# A nanobody interface on the VapC45 PIN-like domain

The surface covered by the binder combined short stretches of helix, neighbouring strands and the loops between them, and presented both charged and nonpolar side chains. It belonged to a VapC45 PIN-like domain-containing protein from Sphaerotilaceae, of which the sequence below may be a single domain. No binder was made or assayed; all structures and binding outcomes were computed.

Target sequence: MKVMFDNNLSETIARAISVLSEEKDLAERVVHLQEVFPAHMADTAWMDGLGAQGSCWVVITRDQLSKRAGEERKAIRRNGLIAYVLDNQWASQTFWPMASRLVDWWPLIVQHARTARAGVYRVPWKMGTARQLTSC

Starting nanobody (VHH): QVQLQESGGGLVQAGGSLRLSCAASGSTSSIVIMGWYRQAPGKEREFVAGILSNGDTAYADSVKGRFTISRDNDTVYLQMNSLKPEDTAVYYCAAISLNLRGYGYGPDYWGQGTQVTVSS

In silico complex, binder last:
């Protein structure tokens, strides 16, 4: 499984998730959008680039993907991508709480991605007792 | 493995043009982005232009409108027009691959570099 962290997430958190994923064999490749695309490209452009590679890509973002007439959601589906959207409650968190909660969610995200259909899924800030990820 | 070979650097007068080429060989089907970086003496290496496997392009603000990146199979070109002394640098071809493991800190493959010198 290969993972792209969007521009609205910390490069440091992406690097930490990559290291933890290697230790537990959860993700083989992690990239952050700012480290691979230093100039502004449209989100649909790099999504099409990932889809052309034929690999299973997971996208992690805080962008709710509800704007631009759904262009990003269409690109995600047509390219076989699986996107996890951190809900709005994540936006008010400082670095350490956010990092800690993402680590708690991470094994569950990876497990869900192994059988998920291409599409967009919400990651709630609160994990709840069922620890479920829902299509949105 | 991917090997990158640049060519086309040289000395040119301000206002002139150069065309750089970068030929990729090896396991090139895994490359998602090819591009150009440059490093002036005493400065950090900086992004110049990139092209995705789907043909979409991106440029640094300092070169937009003057430089054009293009691709023909596994060869990427950088057409540099209206050159300025500030464009003087070693230009590196770079590539990002999907087949490597671990964290991607940026380009996975680099060429040897080609010198571009713009005289005033």

Each step introduced several substitutions into the running best, which was replaced only when the variant was predicted to bind better. Residues are numbered sequentially along each chain, and belong to the binder unless assigned to the target.

## The three binding loops

Our model estimated that S29H in CDR1 and Y103Q in CDR3 together diminished binding. Neither the starting nanobody nor this variant could be placed reliably on the target, so no contacts were available to explain the difference.

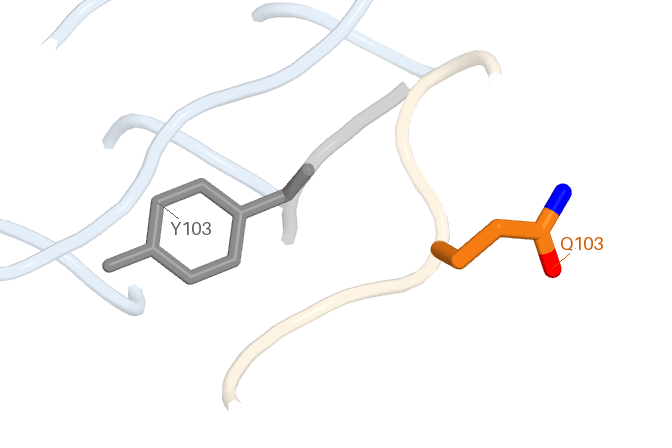
Y103Q, with the old binder laid onto the new pose, the old side chain gray and the new one orange; no target residue (otherwise blue) is near enough to be drawn. The close-ups each come from a single predicted structure, whose polar contacts are dashed; the text goes by what most predictions agree on, which may be fewer bonds.

The next step paired S53E in CDR2 with Y105F in CDR3, and it lowered predicted affinity. The pair added a negative charge and removed a hydroxyl, but the binding geometry was again uncertain. The starting design remained the running best.

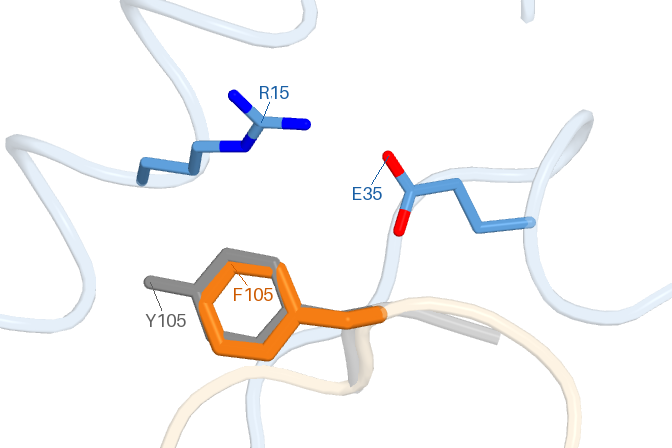
Y105F with target residues R15 and E35.

When V32L in CDR1, D56Y in CDR2 and Y105G in CDR3 were applied, predicted binding went up, and all three were carried forward. A defined complex now emerged. L32 rested against target G49 and L50, and Y56 against target A45 on the same helix, while the G105 backbone hydrogen-bonded to target E35. Larger nonpolar surfaces plausibly suited the helix, and glycine may have let CDR3 approach more closely, although the contributions could not be separated.

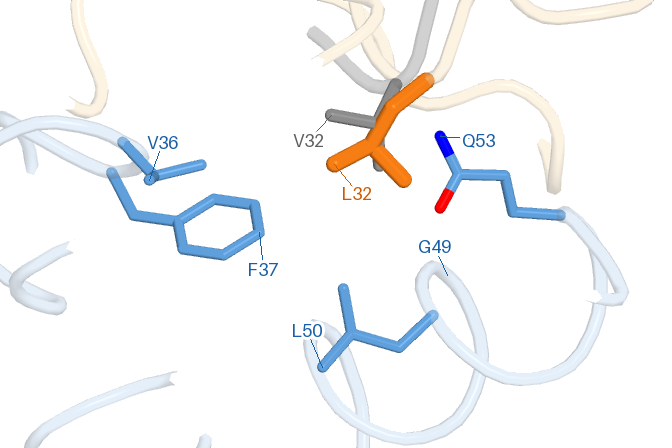
V32L among target residues V36, F37, G49, L50 and Q53.

## CDR3 along the target strand, and its flanking contacts

G102I with G106R, both in CDR3, was a large loss for predicted binding. G102 had made backbone-to-backbone hydrogen bonds with target E28 and V30, and G106 had grazed target R29 and E35. The variant had no dependable placement. Bulky side chains may have crowded a loop that needed to lie close against the strand.

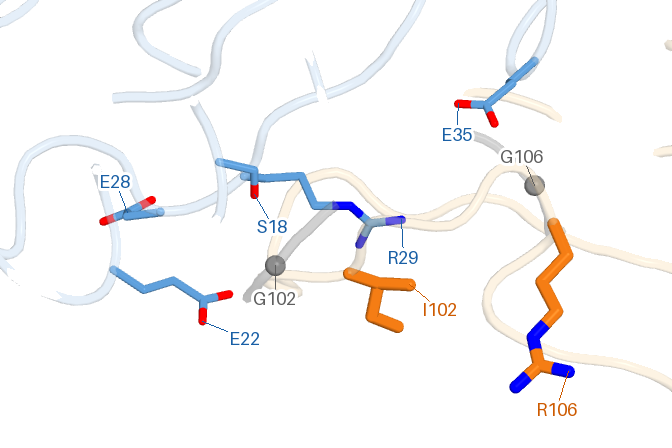
G102I and G106R laid onto the earlier design's pose, beside target S18, E22, E28, R29 and E35.

Introduced into the running best, L32I, G106S and D108Y produced a large loss in modelled binding. No clear pose survived. Tyrosine could not replace the salt bridge between D108 in CDR3 and target R29, which offered one explanation, though the helix packing at position 32 and the flexibility of G106 were altered at the same time.

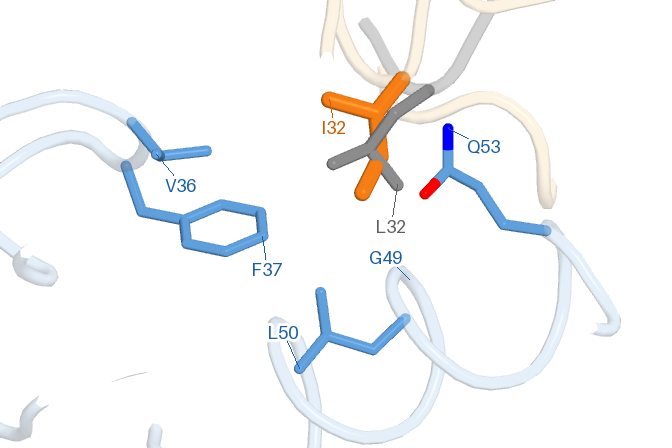
L32I with target residues F37, G49, L50 and Q53.

The model estimated that I33F, Y103F and G105T weakened binding. I33 in CDR1 had lain against target V36 and F37. Y103 had nestled among target A14, R15, S18, V30 and E35, and both its hydroxyl and the G105 backbone had hydrogen-bonded to that glutamate. The variant could not be positioned with confidence, perhaps because it lost the hydroxyl while gaining bulk at two contact sites.

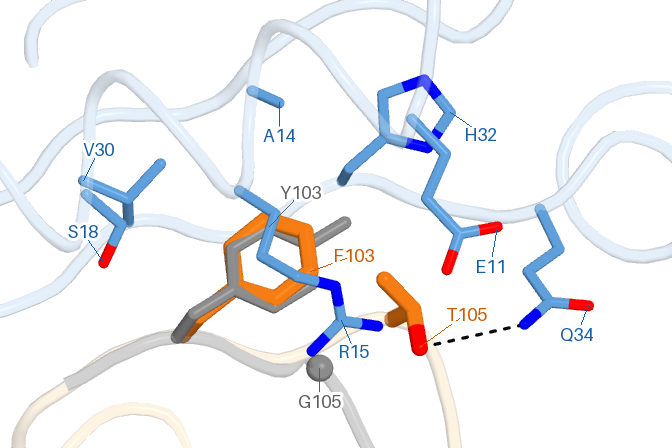
Y103F and G105T near target A14, R15, S18 and V30.

Together, Y56G, N99S and D108R sharply lowered predicted affinity. The complex became ill-defined. Glycine removed the ring that had covered target A45, and arginine put a positive charge where D108 had paired with target R29, probably turning attraction into repulsion. N99 in CDR3 had only brushed target K2 and R29.

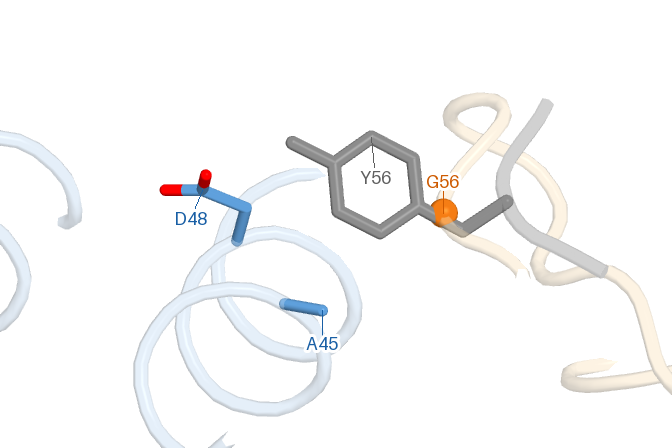
Y56G beside target residues A45 and D48.

With Y56F, I96K and G105A applied, computed binding went down. F56 still met target A45, so that contact did not require a hydroxyl. In CDR3, I96 had only skimmed target V36; K96 pressed against it but brought a like charge near target R29. The hydrogen bonds from positions 103 and 105 to target E35 disappeared, although the G106 backbone gained one. Either repulsion or this rearrangement could have been responsible.

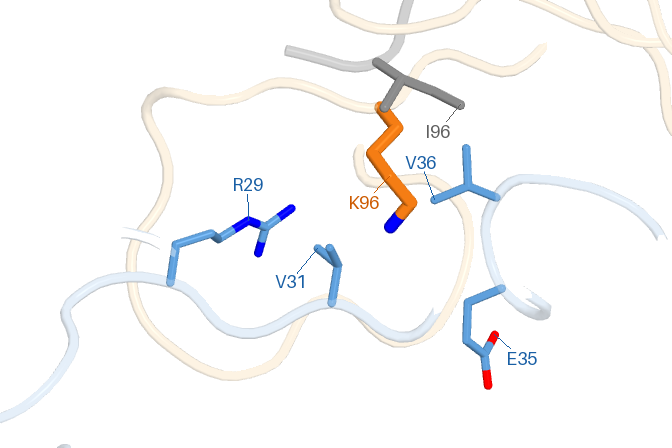
I96K with target residues R29, V31, E35 and V36.

The CDR3 combination of L100Y, R101Y and G104T was a heavy loss for predicted binding. The L100 and G104 backbones had hydrogen-bonded to target R29, G104 had also paired with the backbone of target V30, and R101 had formed a salt bridge with target D25. The variant found no reliable pose, consistent with losing the charge pair or distorting the backbone pairing.

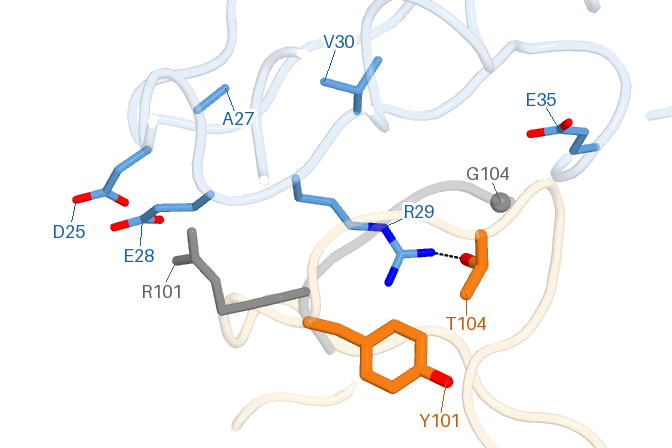
R101Y and G104T near target D25, E28, R29 and V30.

Placed in the running best, L32M, G102L and Y103L produced a steep fall in modelled binding. The binder's position was again unresolved. Leucines may have disturbed the backbone pairing at G102 and the aromatic packing of Y103, while the effect of methionine beside target G49 and L50 could not be isolated. The design carrying V32L, D56Y and Y105G remained the running best.

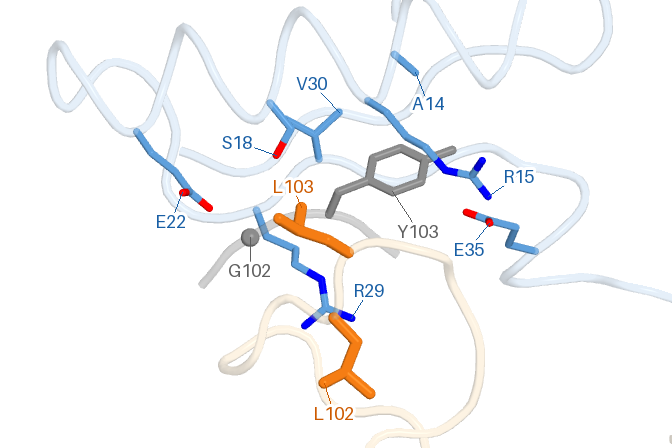
Y103L and G102L laid onto the earlier design's pose, with target R15, S18, V30 and E35.

## CDR1 and CDR2 at the helix and adjoining loop

Our model estimated that S30G in CDR1 and A58I in CDR2 boosted binding, and both were kept. S30 had scarcely reached target Q53, whereas G30 formed a backbone hydrogen bond to it. A58 had made glancing contact with target A39, H40 and M41, whereas the larger I58 settled against target P38, plausibly burying more nonpolar surface.

Elsewhere, the S97 and G102 backbones gained hydrogen bonds to target K2 and R29, respectively. In exchange, I33 left target V36, L52 left target M41, and G102 lost its pairing with target E28.

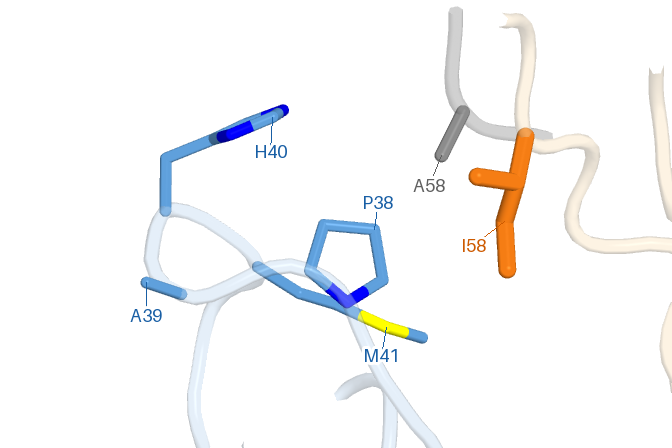
A58I beside target residues P38, A39, H40 and M41.

The reversion L32V, combined with R101Y, greatly lowered predicted affinity. V32 kept contact with target F37 and Q53 but no longer reached target L50. Y101 lay against target E28, giving up the salt bridge to target D25. Hydrogen bonds also shifted, with G30 and S97 releasing target Q53 and S53 engaging it. Both variants containing R101Y had fared very poorly, which suggested that the charge pair mattered.

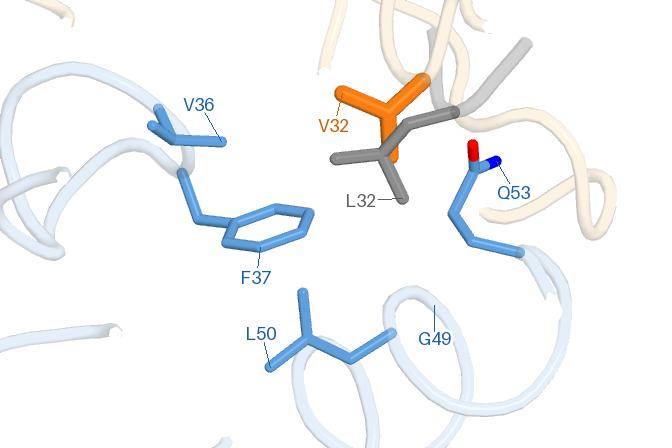
L32V among target residues V36, F37, L50 and Q53.

## The polar contacts of CDR3 and the interface margins

When L32I, S97D and Y103H were applied, modelled binding rose, giving a new running best. Y103 had by then been hydrogen-bonded to target R15; the smaller H103 bonded to target E22 instead and stayed against target S18. The backbone at position 97 exchanged target K2 and Q53 for target R29, with no salt bridge from the new aspartate. Framework F47 gained contact with target P38 and A39, and L52 regained target M41, while G30, I58 and L98 lost contacts with target Q53, P38 and V31, respectively.

Like valine, I32 touched target F37 and Q53 but not L50, so that contact appeared dispensable. L32I had also appeared in a much poorer variant, showing how little a grouped result revealed about any one member.

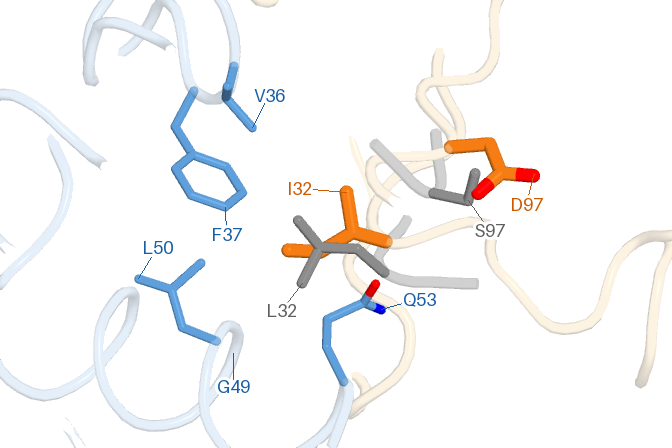
L32I and S97D with target residues V36, F37, L50 and Q53.

The set I31S, G102H and H103Y was a loss for computed binding. In CDR1, S31 gave up the faint contact of I31 with target Q53. H102 leaned on target R29 in place of the backbone pairing with target E28, which the running best had recovered. Y103 stayed against target S18 but lacked the bond to target E22. The missing hydrogen bonds were a plausible cause.

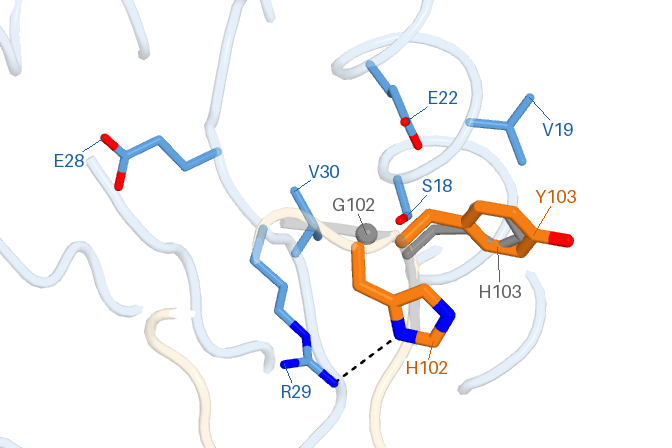
H103Y and G102H near target S18, E22, E28 and R29.

Introduced into the running best, I32T, G104L and D108N produced a large loss in predicted binding. No trustworthy pose remained. Threonine added polarity beside target F37, leucine replaced a glycine paired with target V30, and asparagine removed the charge facing target R29. Any of these could have contributed.

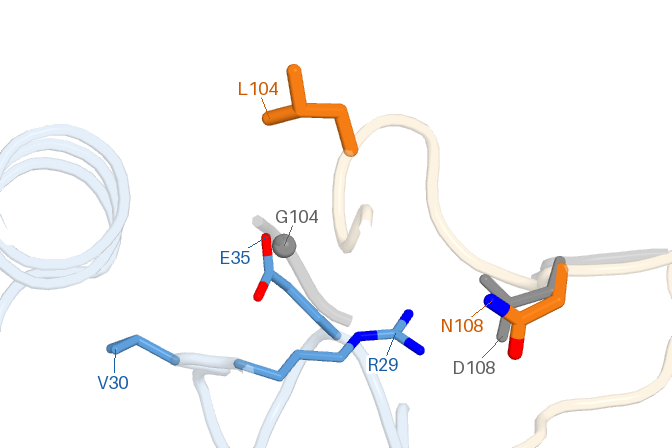
G104L and D108N laid onto the earlier design's pose, beside target R29, V30 and E35.

The model estimated that G30D, R101S and G105D severely diminished binding. The variant could not be placed reliably. G30 had been only marginally in touch with target Q53, so the likelier causes were the loss of the R101 bridge to target D25 and the arrival of a carboxylate where G105 had bonded to the acidic target E35.

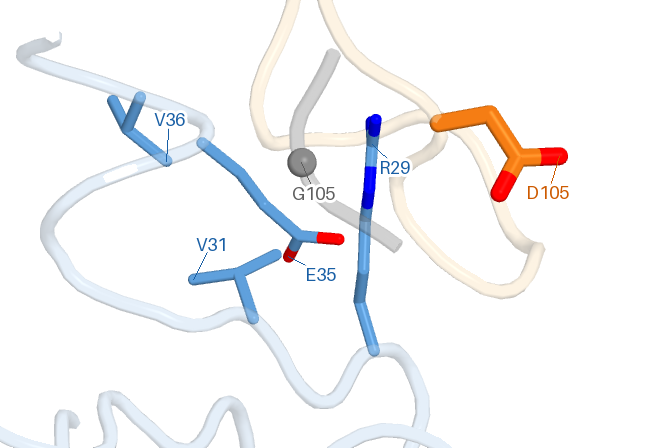
G105D laid onto the earlier design's pose, with target R29, V31, E35 and V36.

Y56E together with N99R lowered predicted affinity by a wide margin. Y56 had covered target M41 and A45, whereas E56 reached only the alanine. N99 had hydrogen-bonded to target K2, but R99 merely grazed target K2 and Q53, and the neighbouring L98 backbone lost its own bond to that lysine. Glutamate probably suited the nonpolar patch poorly, and arginine may have been disfavoured beside another positive charge.

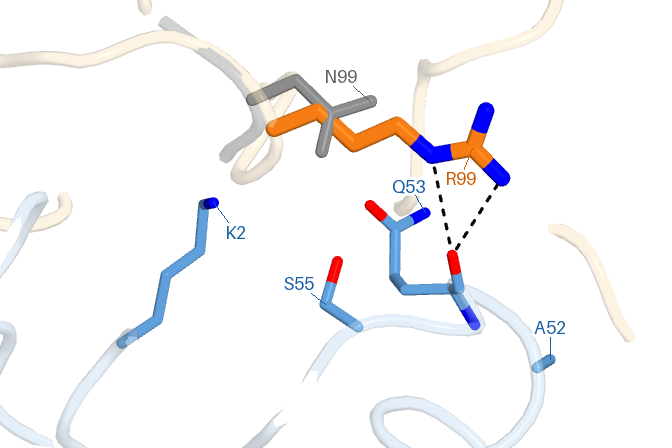
N99R with target residues K2, A52, Q53 and S55.

## The assembled interface

The best design overall carried S30G, V32I, D56Y, A58I, S97D, Y103H and Y105G. It was predicted to bind far better than the starting nanobody, although confidence in its modelled interface was only moderate.

Final sequence: QVQLQESGGGLVQAGGSLRLSCAASGSTSGIIIMGWYRQAPGKEREFVAGILSNGYTIYADSVKGRFTISRDNDTVYLQMNSLKPEDTAVYYCAAIDLNLRGHGGGPDYWGQGTQVTVSS

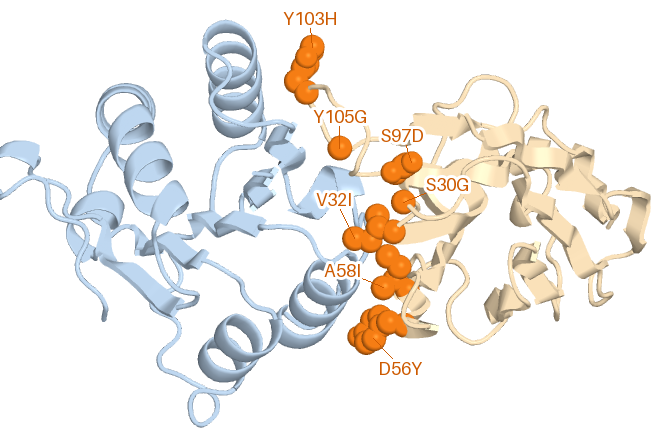
The whole final complex, with the target pale blue, the binder pale orange and the side chains that differ from the start as orange spheres.

The predictions favoured an interface in two parts, though grouped substitutions left each positional preference an inference. The first was a nonpolar patch around target V36, F37, P38, A39, M41 and A45. It was served by aliphatic side chains at binder positions 32, 33, 52, 58, 96 and 98, and by aromatic rings at 47 and 56.

The second was CDR3 lying along target E28 to V30 and reaching target E35, largely through backbone hydrogen bonds, with glycine favoured at binder positions 102, 104 and 105. Complementary polar groups surrounded this stretch: R101 for target D25, D108 for target R29, N99 for target K2 and H103 for target E22. The predictions argued against enlarging the CDR3 glycines, removing either salt bridge, placing positive charge near target K2 or R29 or negative charge near target E35, and putting small or charged residues on the nonpolar patch.